User: A negatively charged aspartate on a helix, with another one turn further along, gives this target site its character. The target is a toxin from Methylovulum psychrotolerans, and the binder is a nanobody. These are the starting sequences.
Target: MGRYLFSNQAAADLADLYCYGYAHHGEQQADAYAESLRQTCHLLADYPLMNRERHEFMPPVHIHHHQQHLIVYRVEFDHIVIVRFLHNRMDIQRHLEDQYDS
Starting nanobody: EVQLLESGGGLVQPGGSLRLSCAASGRGLREVGNGWFRQAPGKGREFVATIMVRRGRTYYGDSVKGRFTISRDNSKNTAYLQMNSLRAEDTAVYYCAALALSPDRLVPRFFYYYWGQGTQVTVSS

The predicted pose of the binder on its target:
Amino acid sequence: MGRYLFSNQAAADLADLYCYGYAHHGEQQADAYAESLRQTCHLLADYPLMNRERHEFMPPVHIHHHQQHLIVYRVEFDHIVIVRFLHNRMDIQRHLEDQYDS
Amino acid sequence: EVQLLESGGGLVQPGGSLRLSCAASGRGLREVGNGWFRQAPGKGREFVATIMVRRGRTYYGDSVKGRFTISRDNSKNTAYLQMNSLRAEDTAVYYCAALALSPDRLVPRFFYYYWGQGTQVTVSS
Repeated sequence: MGRYLFSNQAAADLADLYCYGYAHHGEQQADAYAESLRQTCHLLADYPLMNRERHEFMPPVHIHHHQQHLIVYRVEFDHIVIVRFLHNRMDIQRHLEDQYDS
Repeated sequence: EVQLLESGGGLVQPGGSLRLSCAASGRGLREVGNGWFRQAPGKGREFVATIMVRRGRTYYGDSVKGRFTISRDNSKNTAYLQMNSLRAEDTAVYYCAALALSPDRLVPRFFYYYWGQGTQVTVSS
């Protein structure tokens, strides 16, 4: 079975979307959406090349659409790294450039 | 494992203020947020406030918006809830929570909560 890891920015994105959902729609809906994302992250780890590598972005990334969000990831030798969870209407390239280490 | 200890509760008159603290001991793997919840006798748990660890974004329950402020001192691993303009309806046991992210394939959920033991806040004349 494949593995996935989160970048620091992806972890922060996920926390923000969860807490947004909790505050606006309640715990049950926030939990359900987080679970659907978790299941999708497992799927991407098992089939990393199901989405093509997008060379129009720097650095190149893979992008999977999940409901209201995009899951942006890169493929490593033995796992994937989820680099961002972005809302569907966000400028992907701009938000890739806003990443920081901590 | 993160362990949480609340402090700062007590008895206060209506219109008064209290500041709750939530000190974390140990270092949680990927702690991503802190929150406060409260429970009055005979009622369900009510969301009070949350703060995101990395970005500082905050959310408040409608009943406390404008009166309560959540903050965090990352150097002390401590979250604070400043409660102003207190009302009798704010009487409850207040629980702090730390939200942790676990992306491990073997665990059944992304998010886990760690809970404090609670601190009583009583607003009475």
The aspartates are the target's Asp13 and Asp16. What faces them, and how is any change judged?

Model: The binder's Arg55, in CDR2, forms salt bridges with both. Beside them is a greasier surface, where the binder's Phe110, in CDR3, sits among the target's Tyr4, Phe6, Leu14, Ala34, Leu37 and Arg38. Every structure and outcome here is computed by a prediction model; no assay has measured any of it. Each design is compared with the template, the best design so far.

User: The first design combines T50S, Y59I and L101I. What do those residues do?

Model: In CDR2, Thr50 only grazes the target's Cys19, while Tyr59 lies against Cys19, Tyr20 and Ala23. Leu101, in CDR3, contacts Phe6 and Ala11. The predicted effect is negative, so the template stays. Ser50 and Ile101 keep the old contacts, but Ile59 loses Ala23. The smaller, non-aromatic side chain may cover less surface, though the three changes aren't separated.

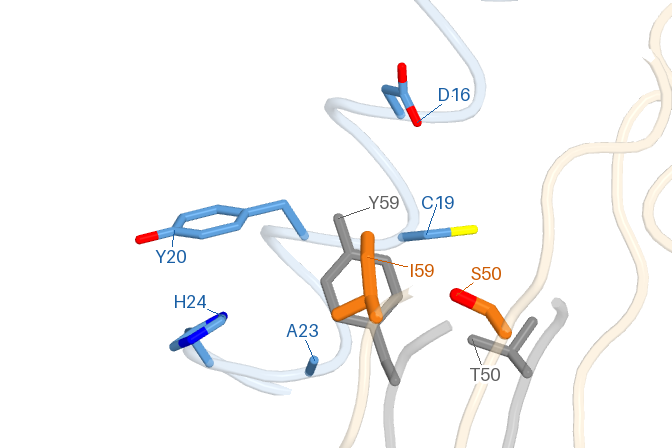
T50S and Y59I near the target's Cys19, Tyr20 and Ala23, with the old side chains gray, the new ones orange and the target's residues blue. The close-ups each come from a single predicted structure, whose polar contacts are dashed; the description keeps to bonds found in a majority of the models.

User: Next is F110Q alone, in that greasy patch. Can glutamine replace the phenylalanine?

Model: Phe110 touches six target residues, from Tyr4 to Arg38. For F110Q the predicted effect is strongly negative, and the template is kept. The model finds no placement it trusts, so there are no new contacts to read. A likely reason is that a polar side chain suits this mostly nonpolar patch poorly.

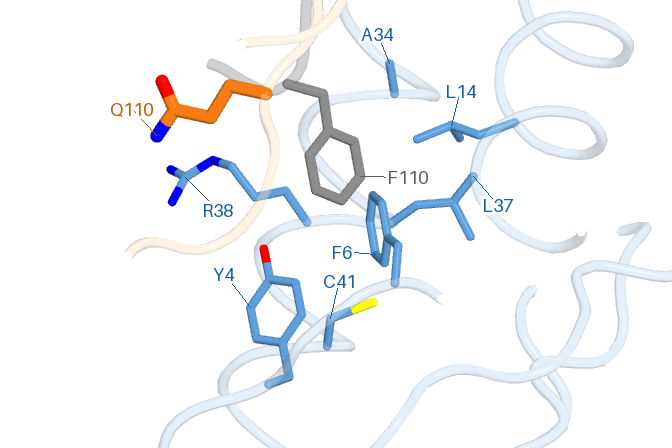
F110Q beside the target's Phe6, Leu14, Ala34 and Leu37.

User: What about R105K, which keeps the positive charge in CDR3?

Model: Arg105 has only slight contact with the target's His42. Even so, the predicted effect is negative and the change is dropped. Lys105 grazes His42 just as before, while Arg55, elsewhere, loses its hydrogen bond to the side chain of Gln9. The contacts at position 105 itself don't explain the result.

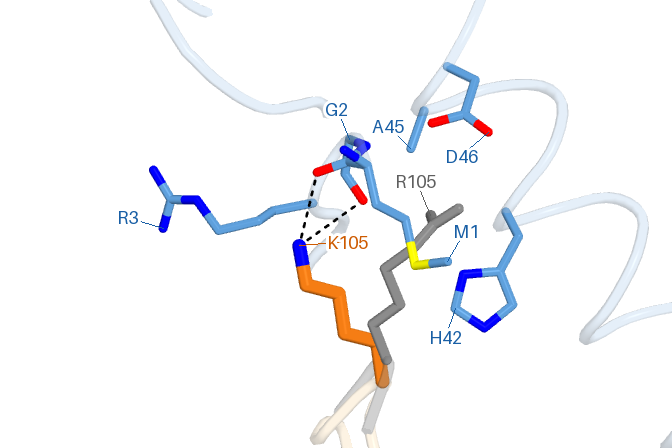
R105K near the target's His42.

User: The next design pairs Y59R with F110L. Leucine is at least greasy.

Model: Tyr59 still covers Cys19, Tyr20 and Ala23, and Phe110 still fills its patch. Together, the changes have a strongly negative predicted effect, and the template stands. Again no trustworthy placement emerges. Arginine brings charge to one position and leucine removes an aromatic ring from the other, but the pair can't show which matters more.

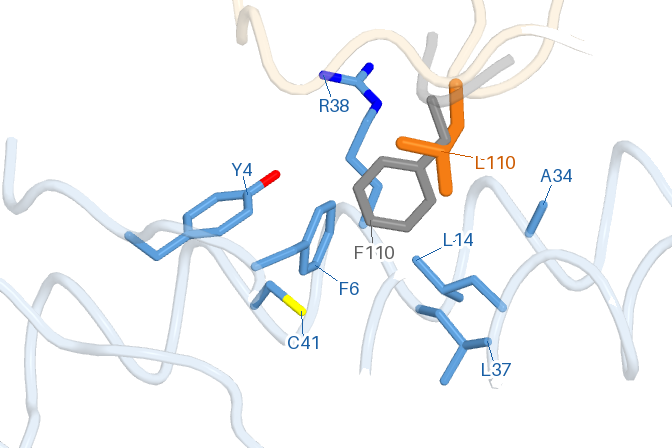
F110L beside the target's Phe6, Leu14, Leu37 and Arg38.

User: Now G33A in CDR1 with P108N in CDR3. What is there to alter?

Model: Gly33 has no steady contact with the target, and the backbone of Pro108 hydrogen-bonds to Arg38. The predicted effect is positive, so this design becomes the template, carrying Ala33 and Asn108. Ala33 now grazes Cys19, and the backbone bond from position 108 remains. Tyr59 gains contact with His24, while Leu101 loses Ala11. These small shifts don't clearly explain the gain, nor say which change earns it.

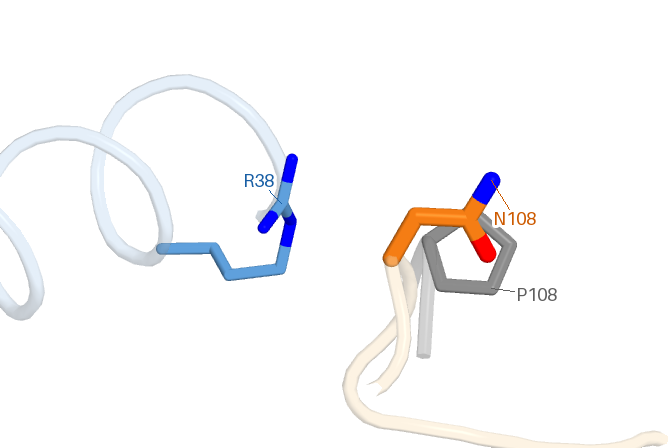
P108N near the target's Arg38.

User: On that new template, T50K puts a long, charged side chain in CDR2. Might it like the nearby aspartate?

Model: Thr50 barely reaches Cys19, with Asp16 close by. The predicted effect is strongly negative, and threonine stays. The model offers no reliable pose, so no salt bridge can be claimed. Lysine's length and charge may be hard to accommodate where a small side chain sat.

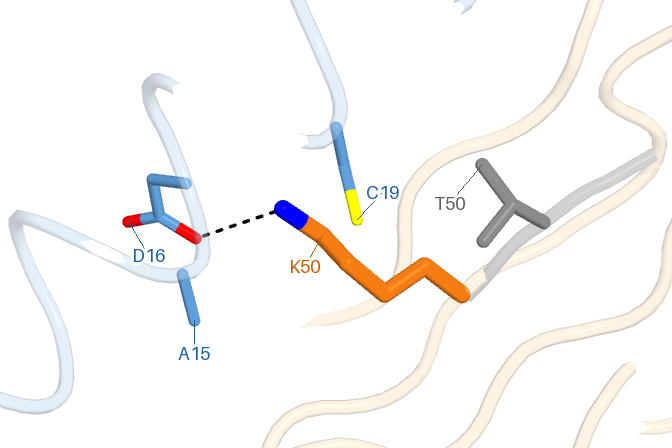
T50K near the target's Ala15, Asp16 and Cys19.

User: M52L swaps one greasy CDR2 side chain for another. Does that matter?

Model: In the template, Met52 rests on Asp16 and Cys19. The predicted effect is positive, and Leu52 is carried forward. It touches Ala15 as well as the two earlier partners. Around it, Arg57 now contacts Asp16, Tyr59 hydrogen-bonds to Asp16, and Leu101 regains Ala11. Leucine's compact, nonpolar shape probably suits this spot, and here the change stands alone.

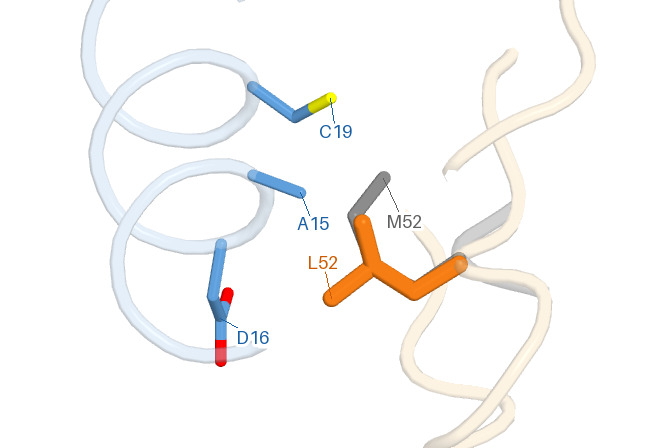
M52L against the target's Ala15, Asp16 and Cys19.

User: F110G returns to the greasy patch and removes the side chain entirely.

Model: Phe110 has the same six partners as at the start. The predicted effect is negative, and phenylalanine is kept. Gly110 just grazes Arg38. Leu106 picks up Leu5, but Arg55 loses its hydrogen bond to the backbone of Gln9. The likely cost is the lost nonpolar contact. Why glycine fares less badly than glutamine, the contacts don't say.

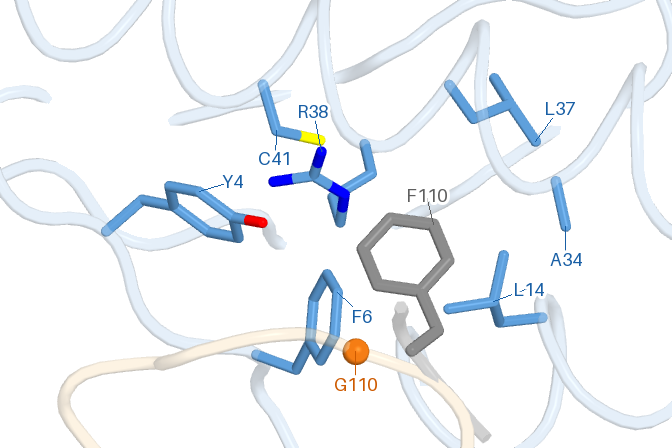
F110G, facing the target's Phe6, Leu14, Ala34 and Leu37.

User: The next design changes three CDR3 residues: L106D, R109S and F111L.

Model: Leu106 and Arg109 each graze Arg38, while Phe111 packs against Leu14, Ala15 and Tyr18. The predicted effect is close to neutral, so the template doesn't move. Asp106 brushes Leu5, the backbone of Ser109 hydrogen-bonds to Tyr4, and Leu111 keeps Leu14 and Tyr18 but not Ala15. Val107 gains Arg3 and Leu5, Asn108 bonds to the backbone of Gly2, and Phe110 loses Tyr4. Gains and losses may roughly cancel.

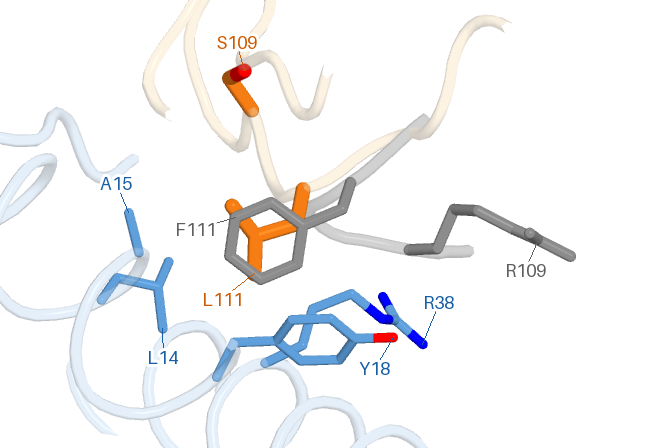
F111L and R109S near the target's Leu14, Ala15, Tyr18 and Arg38.

User: R54A and R55N together strip two positive charges from CDR2, including the one facing the aspartates.

Model: Arg54 contacts Asn8 and hydrogen-bonds to its backbone. Arg55 bridges Asp13 and Asp16, bonds to Gln9 and lies over Ala12, though it also sits near the like-charged Arg84. The predicted effect is about neutral, and the template keeps both arginines. Ala54 grazes Ala12, and Asn55 grazes Asp16. So many lost contacts for so little change is surprising; relief from Arg84 may offset part of the loss.

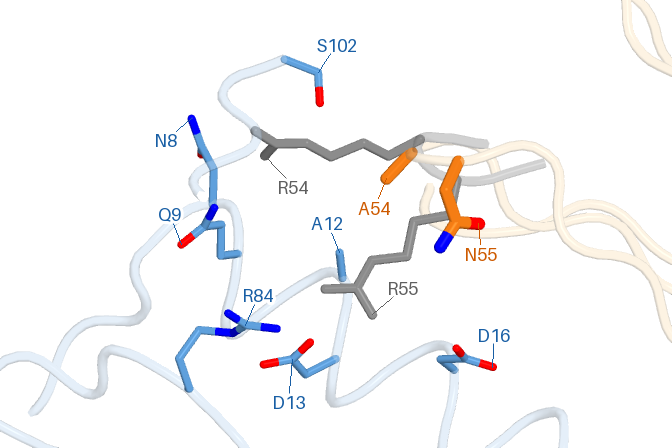
R55N and R54A near the target's Asn8, Asp13, Asp16 and Arg84.

User: L101F enlarges one CDR3 side chain while Y113G erases another. What do the originals touch?

Model: Leu101 meets Phe6 and Ala11; Tyr113 packs on Tyr18 and hydrogen-bonds to it. The predicted effect is negative, and neither change is kept. Phe101 has the same partners as leucine, Gly113 has none, and Phe110 loses Ala34. The missing tyrosine side chain may contribute, but the pair isn't separated.

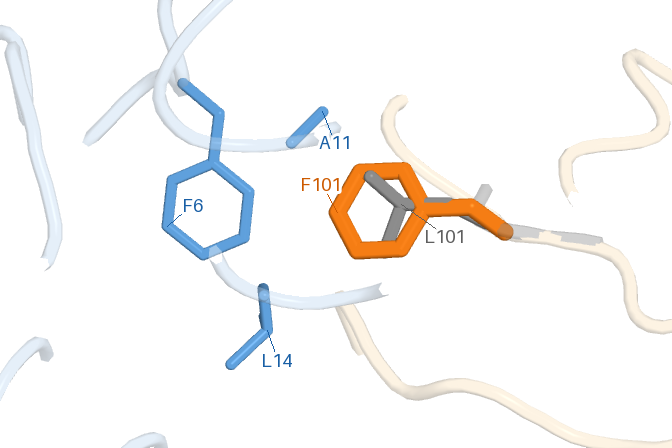
L101F beside the target's Phe6, Ala11 and Leu14.

User: Then R109S with Y113I, which leaves a greasy side chain at 113.

Model: Arg109 only skims Arg38, and Tyr113 has its packing and hydrogen bond with Tyr18. The predicted effect is roughly neutral, so the template remains. Ile113 still packs on Tyr18 without the hydrogen bond, and Ser109 grazes Tyr4 and Phe6. Asn108 gains bonds to the backbones of Gly2 and Tyr4, Thr50 packs on Cys19, Phe110 loses Tyr4 and Phe111 loses Ala15. Retained nonpolar contact at 113 may help limit the cost.

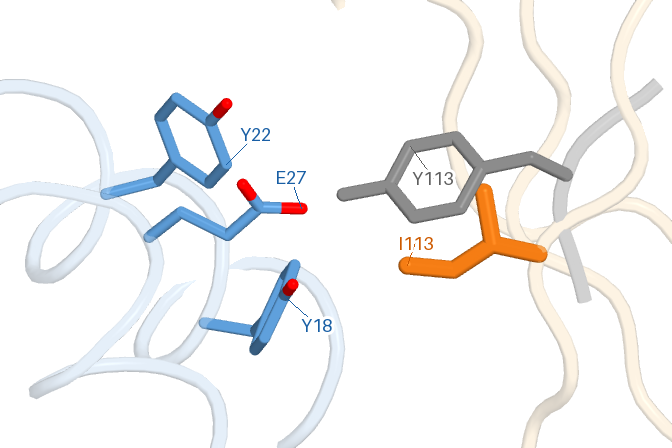
Y113I near the target's Tyr18, Tyr22 and Glu27.

User: V107I, F110V and Y113D come next, all in CDR3.

Model: Val107 barely meets Arg38, Phe110 fills the greasy patch and Tyr113 holds Tyr18. The predicted effect is negative, and the template is unchanged. The whole pose shifts. Ile107 and Asp113 have no steady contact, and Val110 reaches only Leu14 and Tyr18. Tyr112 gains Tyr18 and Tyr22, while Leu101 loses Phe6 and Phe111 loses Leu14 and Ala15. Valine is probably too small to replace phenylalanine's contacts, but no single change can be blamed.

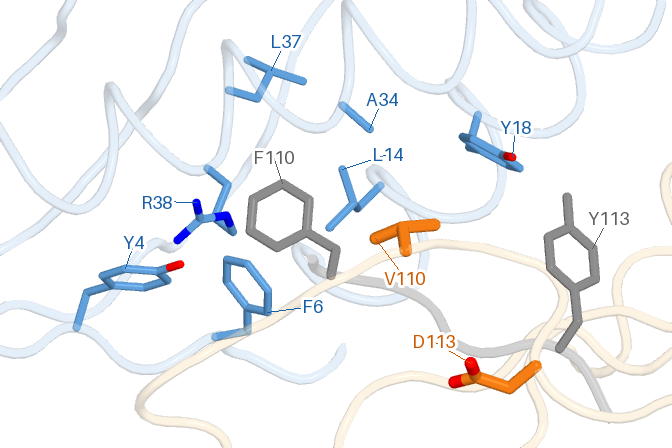
F110V and Y113D near the target's Phe6, Leu14, Tyr18 and Leu37.

User: The following design is all CDR2: T50V, L52R and R55Y. It moves the positive charge from 55 to 52.

Model: Thr50 grazes Cys19, Leu52 packs on Ala15, Asp16 and Cys19, and Arg55 bridges the two aspartates. The predicted effect is strongly negative, and all three stay as they were. Val50 packs on Cys19, and Arg52 does form a salt bridge with Asp16 while touching Ala12 and Ala15. Tyr55, however, has no steady contact, and Arg57 loses Asp16. The new charge pair may not repay the losses, though the blame can't be divided.

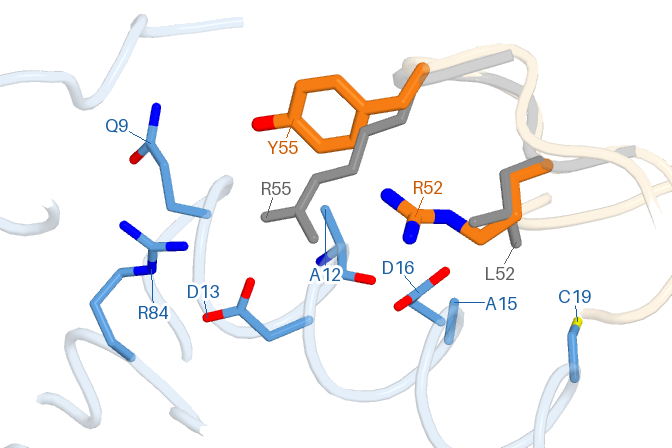
R55Y and L52R near the target's Asp13, Ala15, Asp16 and Cys19.

User: A33I, R55F and Y113R also move a positive charge, this time into CDR3.

Model: Ala33 grazes Cys19, Arg55 holds the aspartates, and Tyr113 packs on and bonds to Tyr18. The predicted effect is strongly negative, and the template holds. Arg113 bonds to Tyr18 and forms salt bridges with Glu27 and Asp31, but Phe55 touches nothing steadily. Ile33 still grazes Cys19. The pose shifts, Leu52 loses Ala15 and Arg57 loses Asp16. An uncharged ring can't replace arginine's salt bridges, which may be part of the cost.

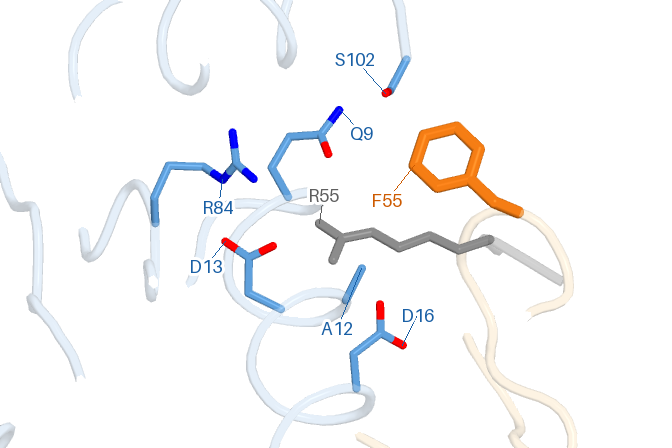
R55F near the target's Gln9, Asp13, Asp16 and Arg84.

User: V32L now joins R109S and F111L, two changes seen earlier alongside L106D.

Model: Val32, in CDR1, packs on Ala15; Arg109 skims Arg38; Phe111 contacts Leu14, Ala15 and Tyr18. The predicted effect is positive, and all three changes enter the template. Leu32 reaches Ala11 as well as Ala15. The backbone of Ser109 bonds to Tyr4, Leu111 keeps Leu14 and Tyr18, and Val107 gains Arg3 and Leu5. Leu99 gains Ala15, while Arg55 loses the Gln9 backbone, Arg57 its packing on Asp16 and Phe110 Tyr4. Leucine's extra nonpolar reach at 32 may help, but leaving Leu106 intact could matter too.

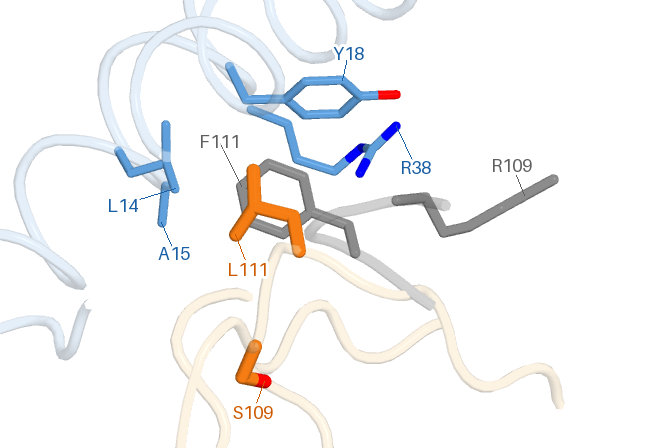
F111L and R109S near the target's Leu14, Ala15, Tyr18 and Arg38.

User: Which design is best overall, and what does this target want from a binder?

Model: This last design is the best, with a large predicted improvement over the start. It carries V32L, G33A, M52L, P108N, R109S and F111L.
Final nanobody: EVQLLESGGGLVQPGGSLRLSCAASGRGLRELANGWFRQAPGKGREFVATILVRRGRTYYGDSVKGRFTISRDNSKNTAYLQMNSLRAEDTAVYYCAALALSPDRLVNSFLYYYWGQGTQVTVSS

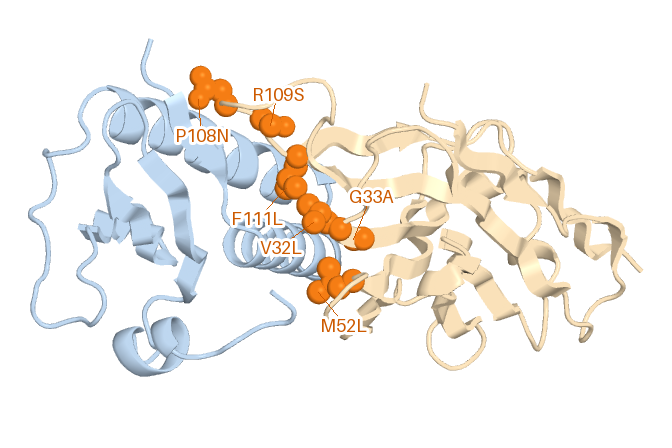
The whole final complex, with the target pale blue, the binder pale orange and the side chains that differ from the start as orange spheres.

User: Which positions matter, and what should be avoided?

Model: The predictions most clearly favor phenylalanine at 110, against the target's Phe6, Leu14, Ala34 and Leu37. Glutamine and glycine each lose there alone, and leucine and valine appear only in losing combinations. Leucine at 52 is favored on its own, over Ala15, Asp16 and Cys19. Position 50 seems to want a small, uncharged side chain, since lysine alone is strongly disfavored.

Other lessons are less certain. Tyrosine at 59 looks worth keeping, as isoleucine and arginine there both belong to losing designs. Arginine at 55 answers Asp13 and Asp16, yet losing it alongside Arg54 is nearly neutral, so it isn't shown to be essential; tyrosine and phenylalanine there occur only in strongly disfavored designs. At 113, tyrosine is the safe choice and isoleucine seems tolerated, while glycine, aspartate and arginine come with losses. Leucine at 32 and 111 and serine at 109 fit the best design, though their separate effects are unknown. Arginine at 105 is preferred to lysine for reasons the contacts don't reveal.

In short, the predictions favor nonpolar side chains over the greasy patch and positive charge near the aspartates, and they warn against shrinking Phe110 or putting lysine at 50.